The target is signal peptidase I from Streptosporangiaceae.

Target sequence: MTGWIFTVLGGALTLSAVYVRRRFVAVTIEGESMAPTFTGGERVLVRRRGVARLRRGDVVVVRWKPPPDVNGEEHEGHKLLVKRVTAVAGDPIPADVAPAADRPARSPVPDGAFIVRGDNAAISLDSRTCGLFGADNLLGIMIRRLA

Starting binder sequence: DADFIIASRIVLLVKIIEKYKENRKDYEEQGYDVLKLAEDQLESAFESLKKLKLFKEDELEKAFEKFKKVVKEFFEKKEPPDLYKELKKLLEKR

Folding the sequences together gives this model.
């Protein structure tokens, strides 16, 4: 029951901590697009997950790069959006998403893509404006609130 | 950050409305009202603008109502207005 055992347990704990830090991230909700489900300032724990495992109803964090502005100027960086998955691969594309997705209404969401909406439909910047999201956009799935 | 989200949303709003008109026949054959869909997009964009407090709310409401008429003309007229030019003009500050 020697120092060797404590060295092995310490190494396992360290590797476990690195694993957890690589798979989970805390995100602060900004704005009111997910009201009343979430309000601005709430923090949520997000777990990395592949697009194939998404289900309708999941709350996700996505990266979105805005297009160039009215003067043709690009803005650096991506915007993080917290939204709800409302359609996954194989589901019909809604008519209010179809133009942004550049696909016919009712055609299937392609493999590797998904559609999101904010719970506050009146103000949400989501797939109705941004179109389809894919693996390159997905940071992860919200798994719990943090108090 | 608010500024580039607004600018991007304006560009996307115009493109979306143009796509509705471009594909109008297909949408209407499926039973959709494209003017209603376009107006819903417009309303959502303007509600978002209200939350940013970059414009006086009464002036923004007037701009919204004027642009709503411009969108109707866009769908109805043989020589439709330039949506981008009209929206930019309505949102410019003095």
């Amino acid at each position: 029951m020697t120092g060797w055992i404590f060295t092995v347990l310490g190494g396992a704990l360290t590797l476990s901590a690195v694993y957890v830090r690589r798979r989970f991230v805390a995100v602060t909700i900004e704005g009111e697009s997910m009201a009343p489900t979430f309000t601005g300032g709430e923090r949520v724990l997000v777990r990395r997950r592949g697009v194939a495992r998404l289900r309708r109803g999941d709350v996700v964090v996505v990266r979105w790069k805005p297009p160039p502005d009215v003067n043709g100027e690009e803005h650096e960086g991506h915007k993080l959006l917290v939204k709800r998955v409302t359609a996954v691969a194989g589901d019909p594309i809604p008519a209010d998403v179809a133009p942004a997705a550049d696909r016919p209404a009712r055609s299937p969401v392609p493999d590797g893509a998904f559609i999101v909406r904010g719970d506050n439909a009146a103000i949400s910047l989501d797939s109705r404006t941004c179109g389809l999201f894919g693996a390159d956009n997905l940071l992860g799935i919200m798994i719990r609130r943090l108090a | 950050d608010a500024d580039f989200i607004i600018a991007s949303r304006i560009v996307l709003l115009v493109k979306i409305i143009e796509k509705y008109k471009e594909n109008r026949k297909d949408y209407e054959e499926q039973g959709y009202d494209v003017l209603k869909l376009a107006e819903d997009q417009l309303e959502s964009a303007f509600e978002s603008l209200k939350k940013l407090k970059l414009f006086k709310e009464d002036e923004l409401e007037k701009a919204f109502e004027k642009f709503k008429k411009v969108v109707k003309e866009f769908f109805e007229k043989k020589e439709p207005p330039d949506l981008y030019k009209e929206l930019k003009k309505l949102l410019e500050k003095r």

Every gain, loss or lack of change described here is a computational estimate rather than a measurement, as is every structure.

## Variant 1: positions 20 and 47

Y20→F with E47→Y is predicted to make the binder less potent than the starting design, which serves as the template, meaning the best design so far. F20 still rests against target P99 but lacks the hydroxyl that hydrogen-bonds to the backbone of target A95. Y47 fits more closely against target A122 and I123 than the glutamate does. The missing bond is a plausible cause, though the pair cannot be separated.

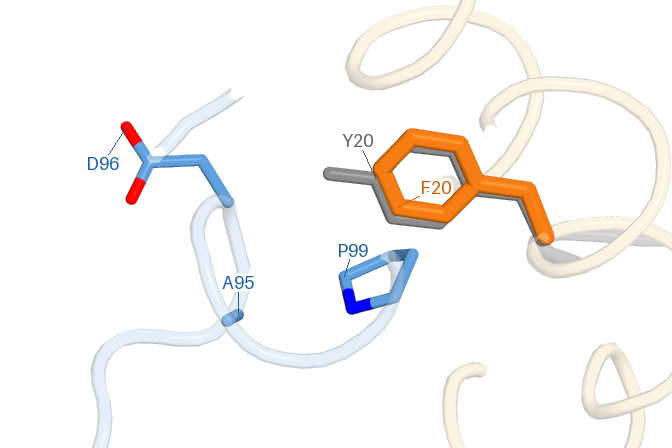
Y20→F near target A95, D96 and P99, with the old side chain gray, the new one orange and target residues blue. Dashes in these pictures mark polar contacts in a single prediction; the description keeps to bonds found in a majority of the models.

## Variant 2: positions 20 and 27

Judged against the template, Y20→A with Y27→I confers greatly diminished predicted binding. In the template, binder Y20 bonds to target A95 and lies on P99, while binder Y27 also leans on that alanine. The variant cannot be placed reliably on the target, so its contacts are unknown. Removing both rings may leave this patch uncovered.

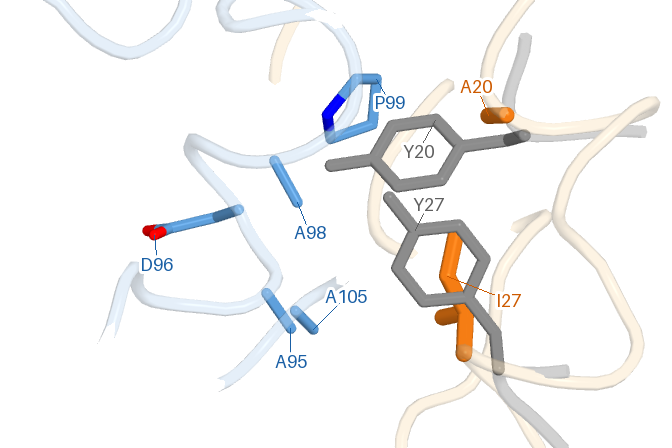
Y20→A and Y27→I near target A95, P99 and A105.

## Variant 3: positions 20 and 47

When it comes to Y20→H with E47→H, modelled binding gets much worse, and again no dependable complex emerges. Binder E47 only grazes target A122 and I123, so suspicion falls on position 20. Histidine is aromatic and polar, but probably too short to reach the target backbone as tyrosine does.

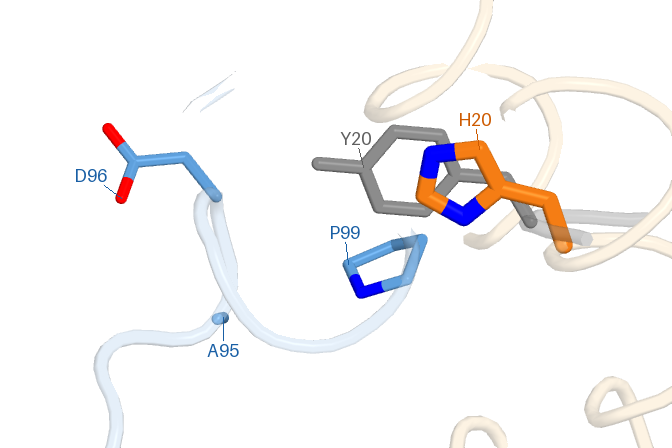
Y20→H near target A95, D96 and P99.

## Variant 4: positions 7 and 9

A7→L with R9→N seems to hurt predicted binding. L7 fails to keep the alanine's contact with target D69. N9 stays against target L125 and bonds to T129, but gives up the arginine's bond to the backbone of target S124. Binder Y20 and Q41 also lose backbone partners, suggesting that the disturbance spreads along the interface.

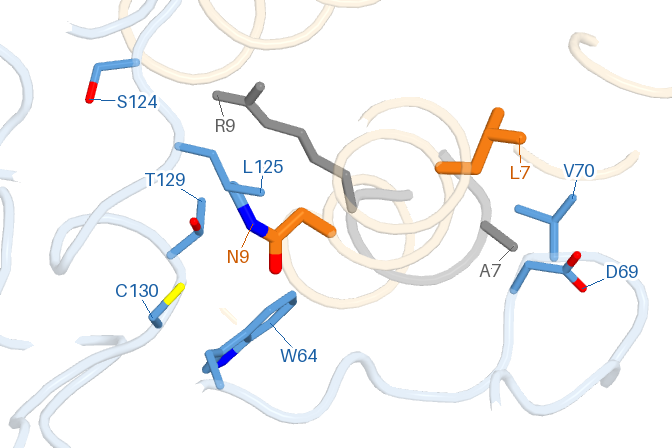
A7→L and R9→N near target D69, S124, L125 and T129.

## Variant 5: positions 4 and 10

F4→Y and I10→L, placed in the template, shift computed binding favorably. Y4 lies against target P66 and H75 just as the phenylalanine does, and position 10 goes from brushing target V70 to no lasting contact. Binder S48 settles against target I123, but the local contacts do not explain the gain. Both replacements enter the template.

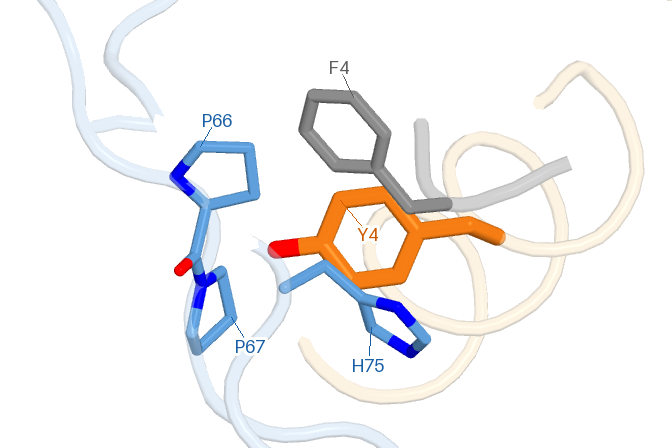
F4→Y near target P66, P67 and H75.

## Variant 6: positions 5 and 47

I5→W with E47→M is expected to leave the binder less potent than the new template. Where I5 only skims target K79, the broad indole covers target W64, P66 and K79. M47 remains as marginal to the interface as the glutamate. The contacts offer no clear reason for the loss, and show that covering more surface does not guarantee improvement.

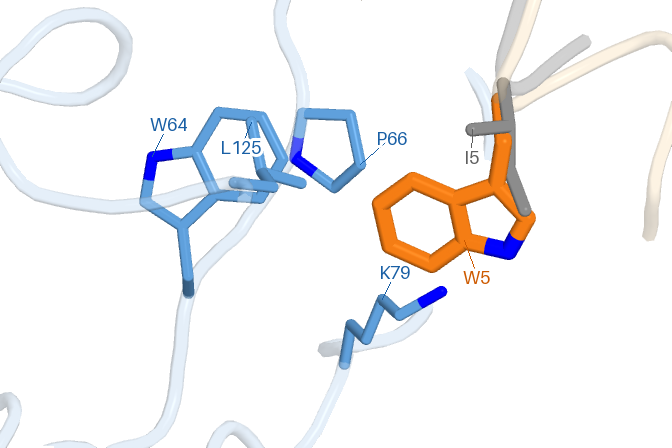
I5→W near target W64, P66 and K79.

## Variant 7: positions 16 and 20

Compared with the template, I16→V with Y20→E confers sharply reduced modelled binding. The shorter V16 keeps target P99 and A100 but no longer reaches T129. E20 touches target P99 without bonding to A95, and binder Q41 loses its backbone bonds too. A carboxylate cannot donate a hydrogen bond as a hydroxyl can, which may account for part of the drop.

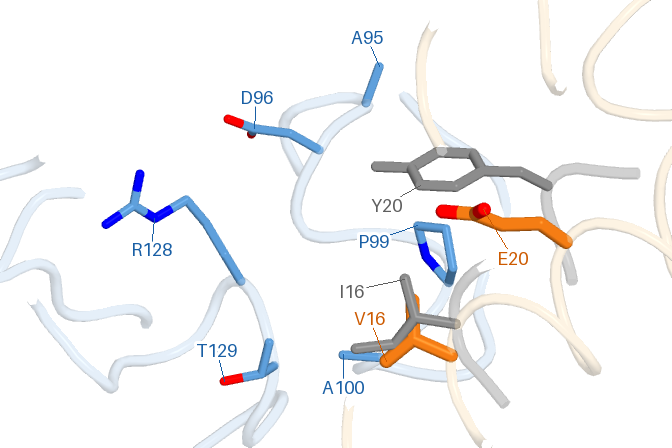
I16→V and Y20→E near target A95, P99, A100 and T129.

## Variant 8: positions 9 and 41

With R9→L and Q41→S, predicted binding gets far worse. In the template, binder R9 bonds to the target backbone at I123 and S124, and binder Q41 does so at target D96 and R128. The variant has no trustworthy bound structure, but leucine's side chain cannot form such bonds, and serine is probably too short to substitute for glutamine.

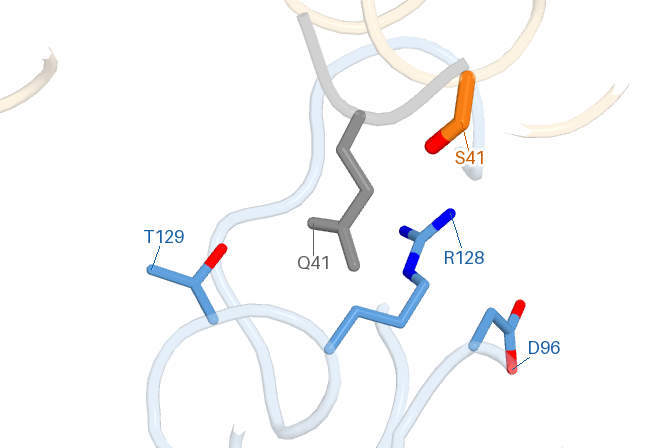
Q41→S near target D96, R128 and T129, with the variant laid onto the template's pose.

## Variant 9: positions 32 and 37

Y32→K with L37→R appears to hurt computed binding severely. Y32, in a binder loop, normally lies against target A95 and R106 and bonds to the latter, while binder L37 touches target D96. How the variant would sit is uncertain. Two flexible cations may replace this packing poorly, and the lysine could repel target R106.

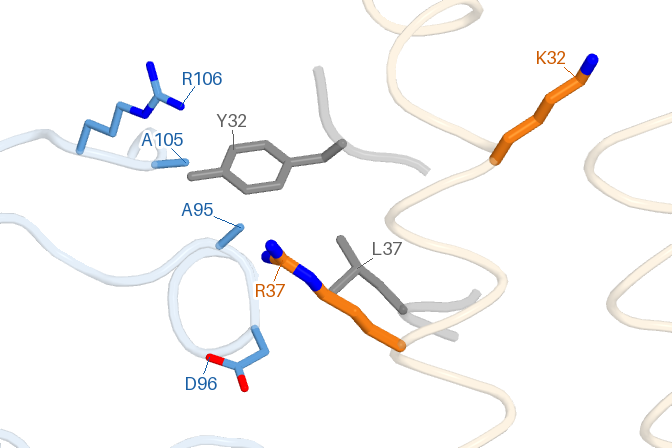
Y32→K and L37→R near target A95, D96 and R106, with the variant laid onto the template's pose.

## Variant 10: positions 4 and 9

Introduced into the template, Y4→W and R9→K leave predicted binding about where it was. W4 keeps target P66 and trades H75 for target W64, K79, L81 and L125. K9 preserves the arginine's bonds to target I123 and S124 and its contact with L125. Both replacements conserve chemical character, which may be why they are tolerated. Neither is carried forward.

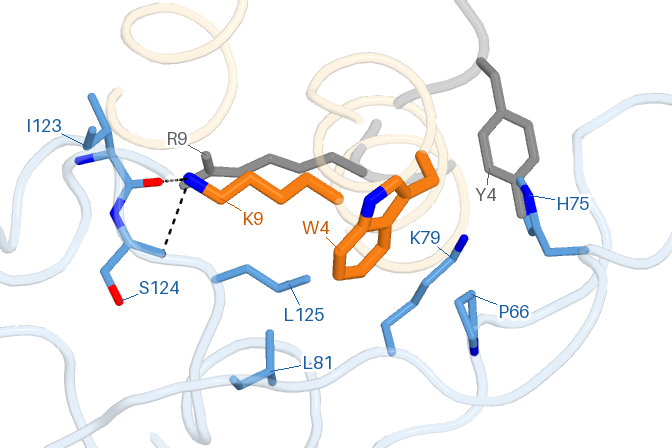
Y4→W and R9→K near target P66, K79, S124 and L125, with the template laid onto the variant's pose.

## Variant 11: positions 4 and 9

Y4→F with R9→Y is predicted to render the binder far less potent than the template. F4 retains target P66 and H75 and adds D69 and E74. Y9 moves onto target T129, abandoning L125 and the backbone bonds to I123 and S124. A rigid ring seems a poor substitute for a long, flexible cation, although the reversion at position 4 may contribute.

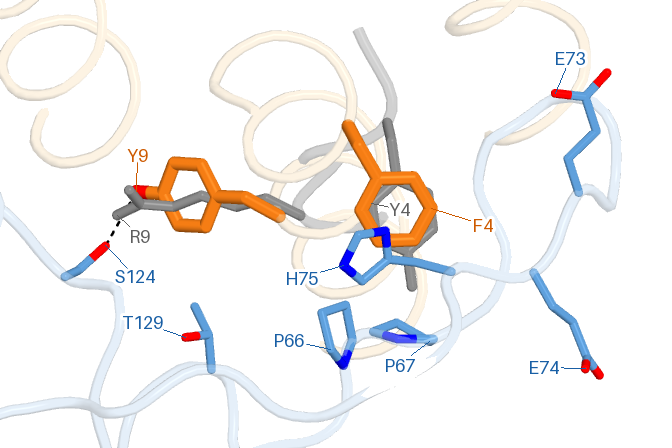
Y4→F and R9→Y near target P66, H75, S124 and T129.

## Variant 12: positions 5 and 44

Judged against the template, I5→W with S44→N confers improved predicted binding. W5 again extends a faint contact with target K79 into packing across W64, P66 and K79. Binder S44 bonds only to the backbone of target A122, whereas the longer amide also reaches target A121 and S124. Since W5 also appears in the weaker variant 6, N44 is the likelier contributor, though it is not tested alone. Both join the template.

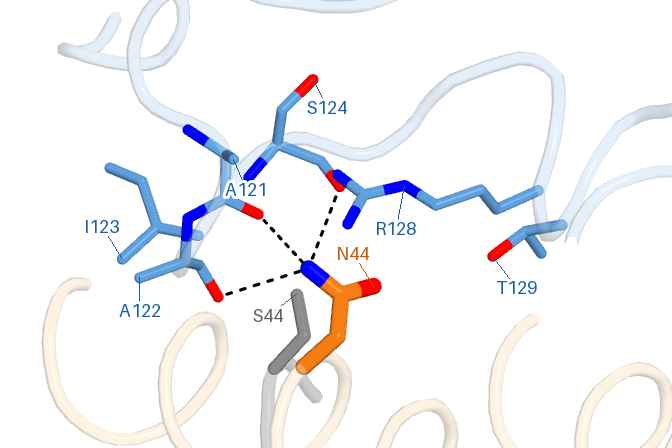
S44→N near target A121, A122 and S124.

## Variant 13: positions 41 and 47

As for Q41→N with E47→K, modelled binding stays roughly where it was. The shorter amide keeps the bond to the backbone of target R128 and loses the one to D96. K47 rests on target A122, which the glutamate hardly reaches. Either the lost bond is dispensable or the lysine compensates. The template is unchanged.

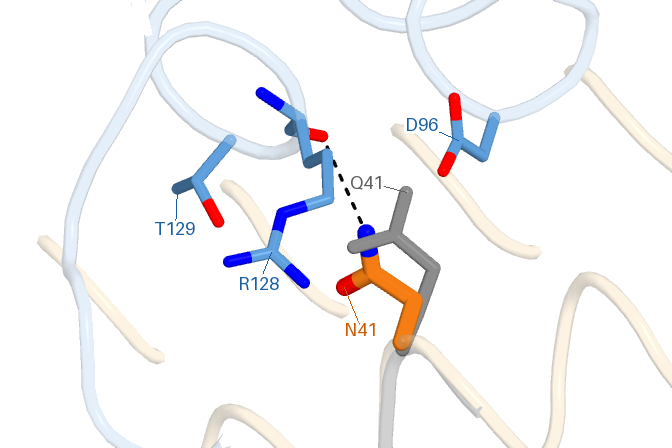
Q41→N near target D96, R128 and T129.

## Variant 14: positions 7 and 51

A7→S with K51→S seems to help predicted binding. A7 only brushes target D69, while S7 forms a hydrogen bond to the backbone of target V70. S51 keeps the lysine's contact with target I123. The small hydroxyl at position 7 plausibly helps secure the target loop, even as binder Y4 loses bonds to it, but the credit cannot be divided. Both serines are carried forward.

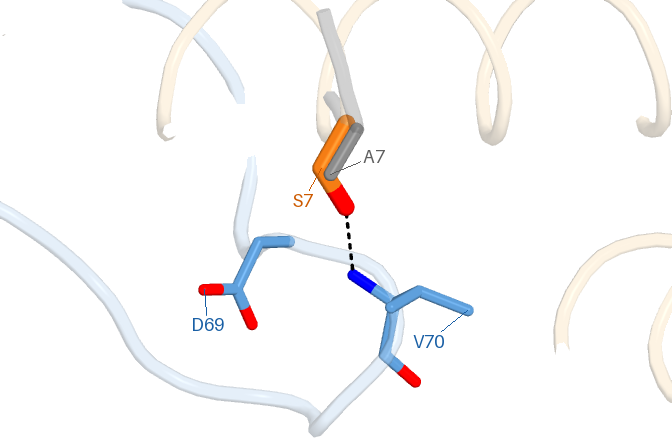
A7→S near target D69 and V70.

## Variant 15: positions 5 and 84

Placed in this template, W5→I and Y84→L leave computed binding essentially unmoved. I5 keeps target K79 but lets go of P66 and L125. L84 loses the tyrosine's bond to the backbone of target V70 and scarcely meets that residue. Neither large ring therefore looks essential here, although the template retains both.

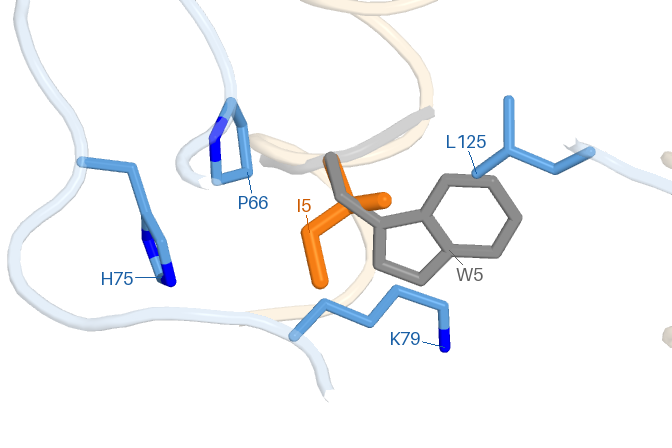
W5→I near target P66, K79 and L125.

## Variant 16: positions 8 and 44

S8→R with N44→Y is expected to make the binder less potent than the template. R8 keeps the backbone bond to target P67, but its packing moves to P68 and D69. Y44 bonds to target S124 and T129 and lies against R128, giving up the bonds to A121 and A122. Binder S7 also loses its bond to target V70. The added bulk may disrupt a close fit to the target backbone.

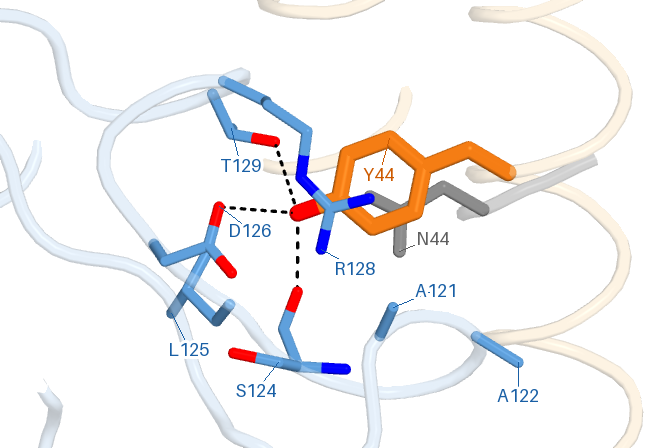
N44→Y near target A121, A122, S124, R128 and T129.

## Variant 17: positions 4 and 30

Relative to the template, Y4→L with Q30→I confers much weaker modelled binding. L4 leaves target P66, lying instead on D69, E73 and H75. I30 touches target R106 as the glutamine does, but binder Y32 and Y20 lose their bonds to target R106 and A95, respectively. Aromatic rings stack well on proline, so losing that pairing may matter, as may the disturbance around position 30.

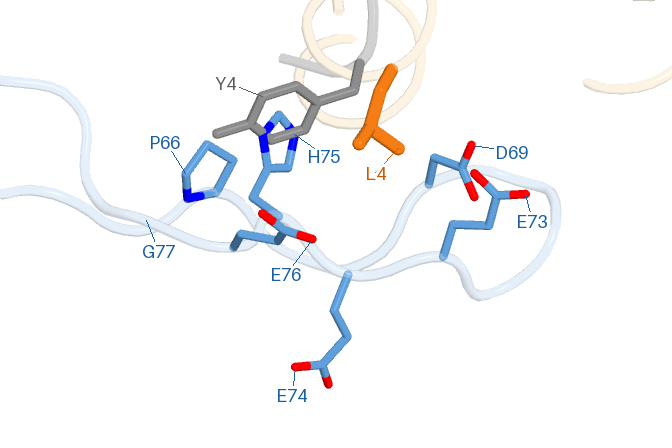
Y4→L near target P66, D69, E73 and H75.

## Variant 18: positions 9 and 30

When it comes to R9→T with Q30→K, predicted binding gets worse. R9 lies against target L125 in this template, whereas the short threonine only grazes target W64, L125 and T129. K30 exchanges packing against target R106 for hydrogen bonds to A105 and R106, and binder S48 loses hold of target I123. Reduced reach at position 9 may outweigh the new bonds, and the template stands.

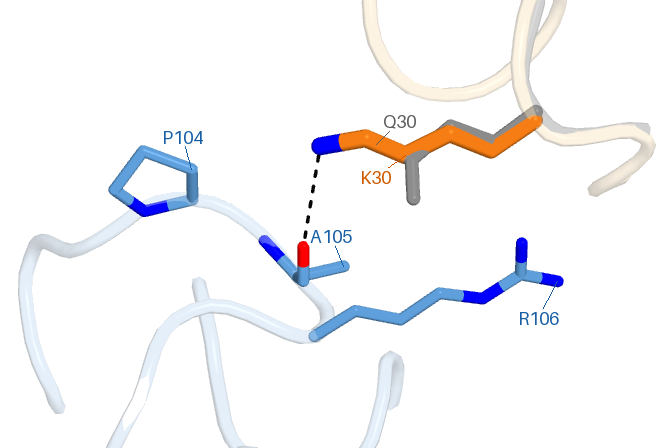
Q30→K near target P104, A105 and R106.

## The resulting design

The best design overall is variant 14, which carries F4→Y, I5→W, A7→S, I10→L, S44→N and K51→S. It is predicted to bind far better than the starting design, with a confidently modelled interface.

Final binder sequence: DADYWISSRLVLLVKIIEKYKENRKDYEEQGYDVLKLAEDQLENAFESLKSLKLFKEDELEKAFEKFKKVVKEFFEKKEPPDLYKELKKLLEKR

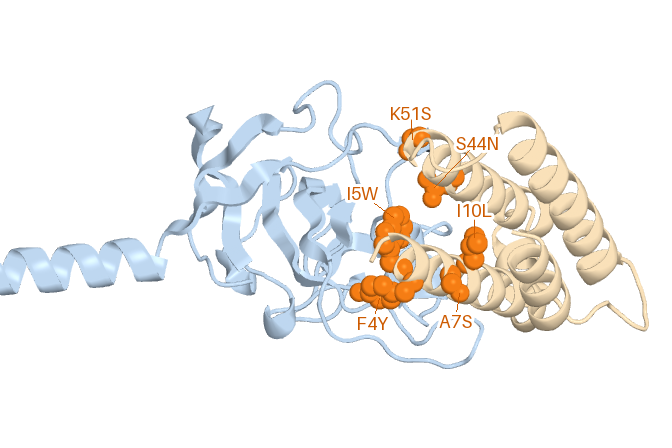
The final complex, with the target pale blue, the binder pale orange and side chains that differ from the start as orange spheres.

## What the target wants

The binder's first two helices and their connecting loop carry most of the interface. Because replacements come in pairs, preferences at single positions are inferences.

On the first helix, the predictions favor an aromatic ring at position 4 against target P66, and small hydroxyl side chains at 7 and 8 beside the backbone of target V70 and P67. Position 9 suits a long cation, arginine or lysine, that reaches target L125. Around target A95, P99 and R106, they favor keeping binder I16, Y27, Y32, L37 and especially Y20, whose ring and hydroxyl both make contact. On the second helix, they favor amides at 41 and 44 that bond to the target backbone. Binder positions 5, 51 and 84 appear more forgiving.

The predictions disfavor replacing Y20, placing an uncharged residue at 9, putting cations at 32 and 37 together, or adding bulk at 8 and 44 together. Overall, they favor side chains of suitable length to bond to this target's exposed backbone, supported by rings that lie against its prolines.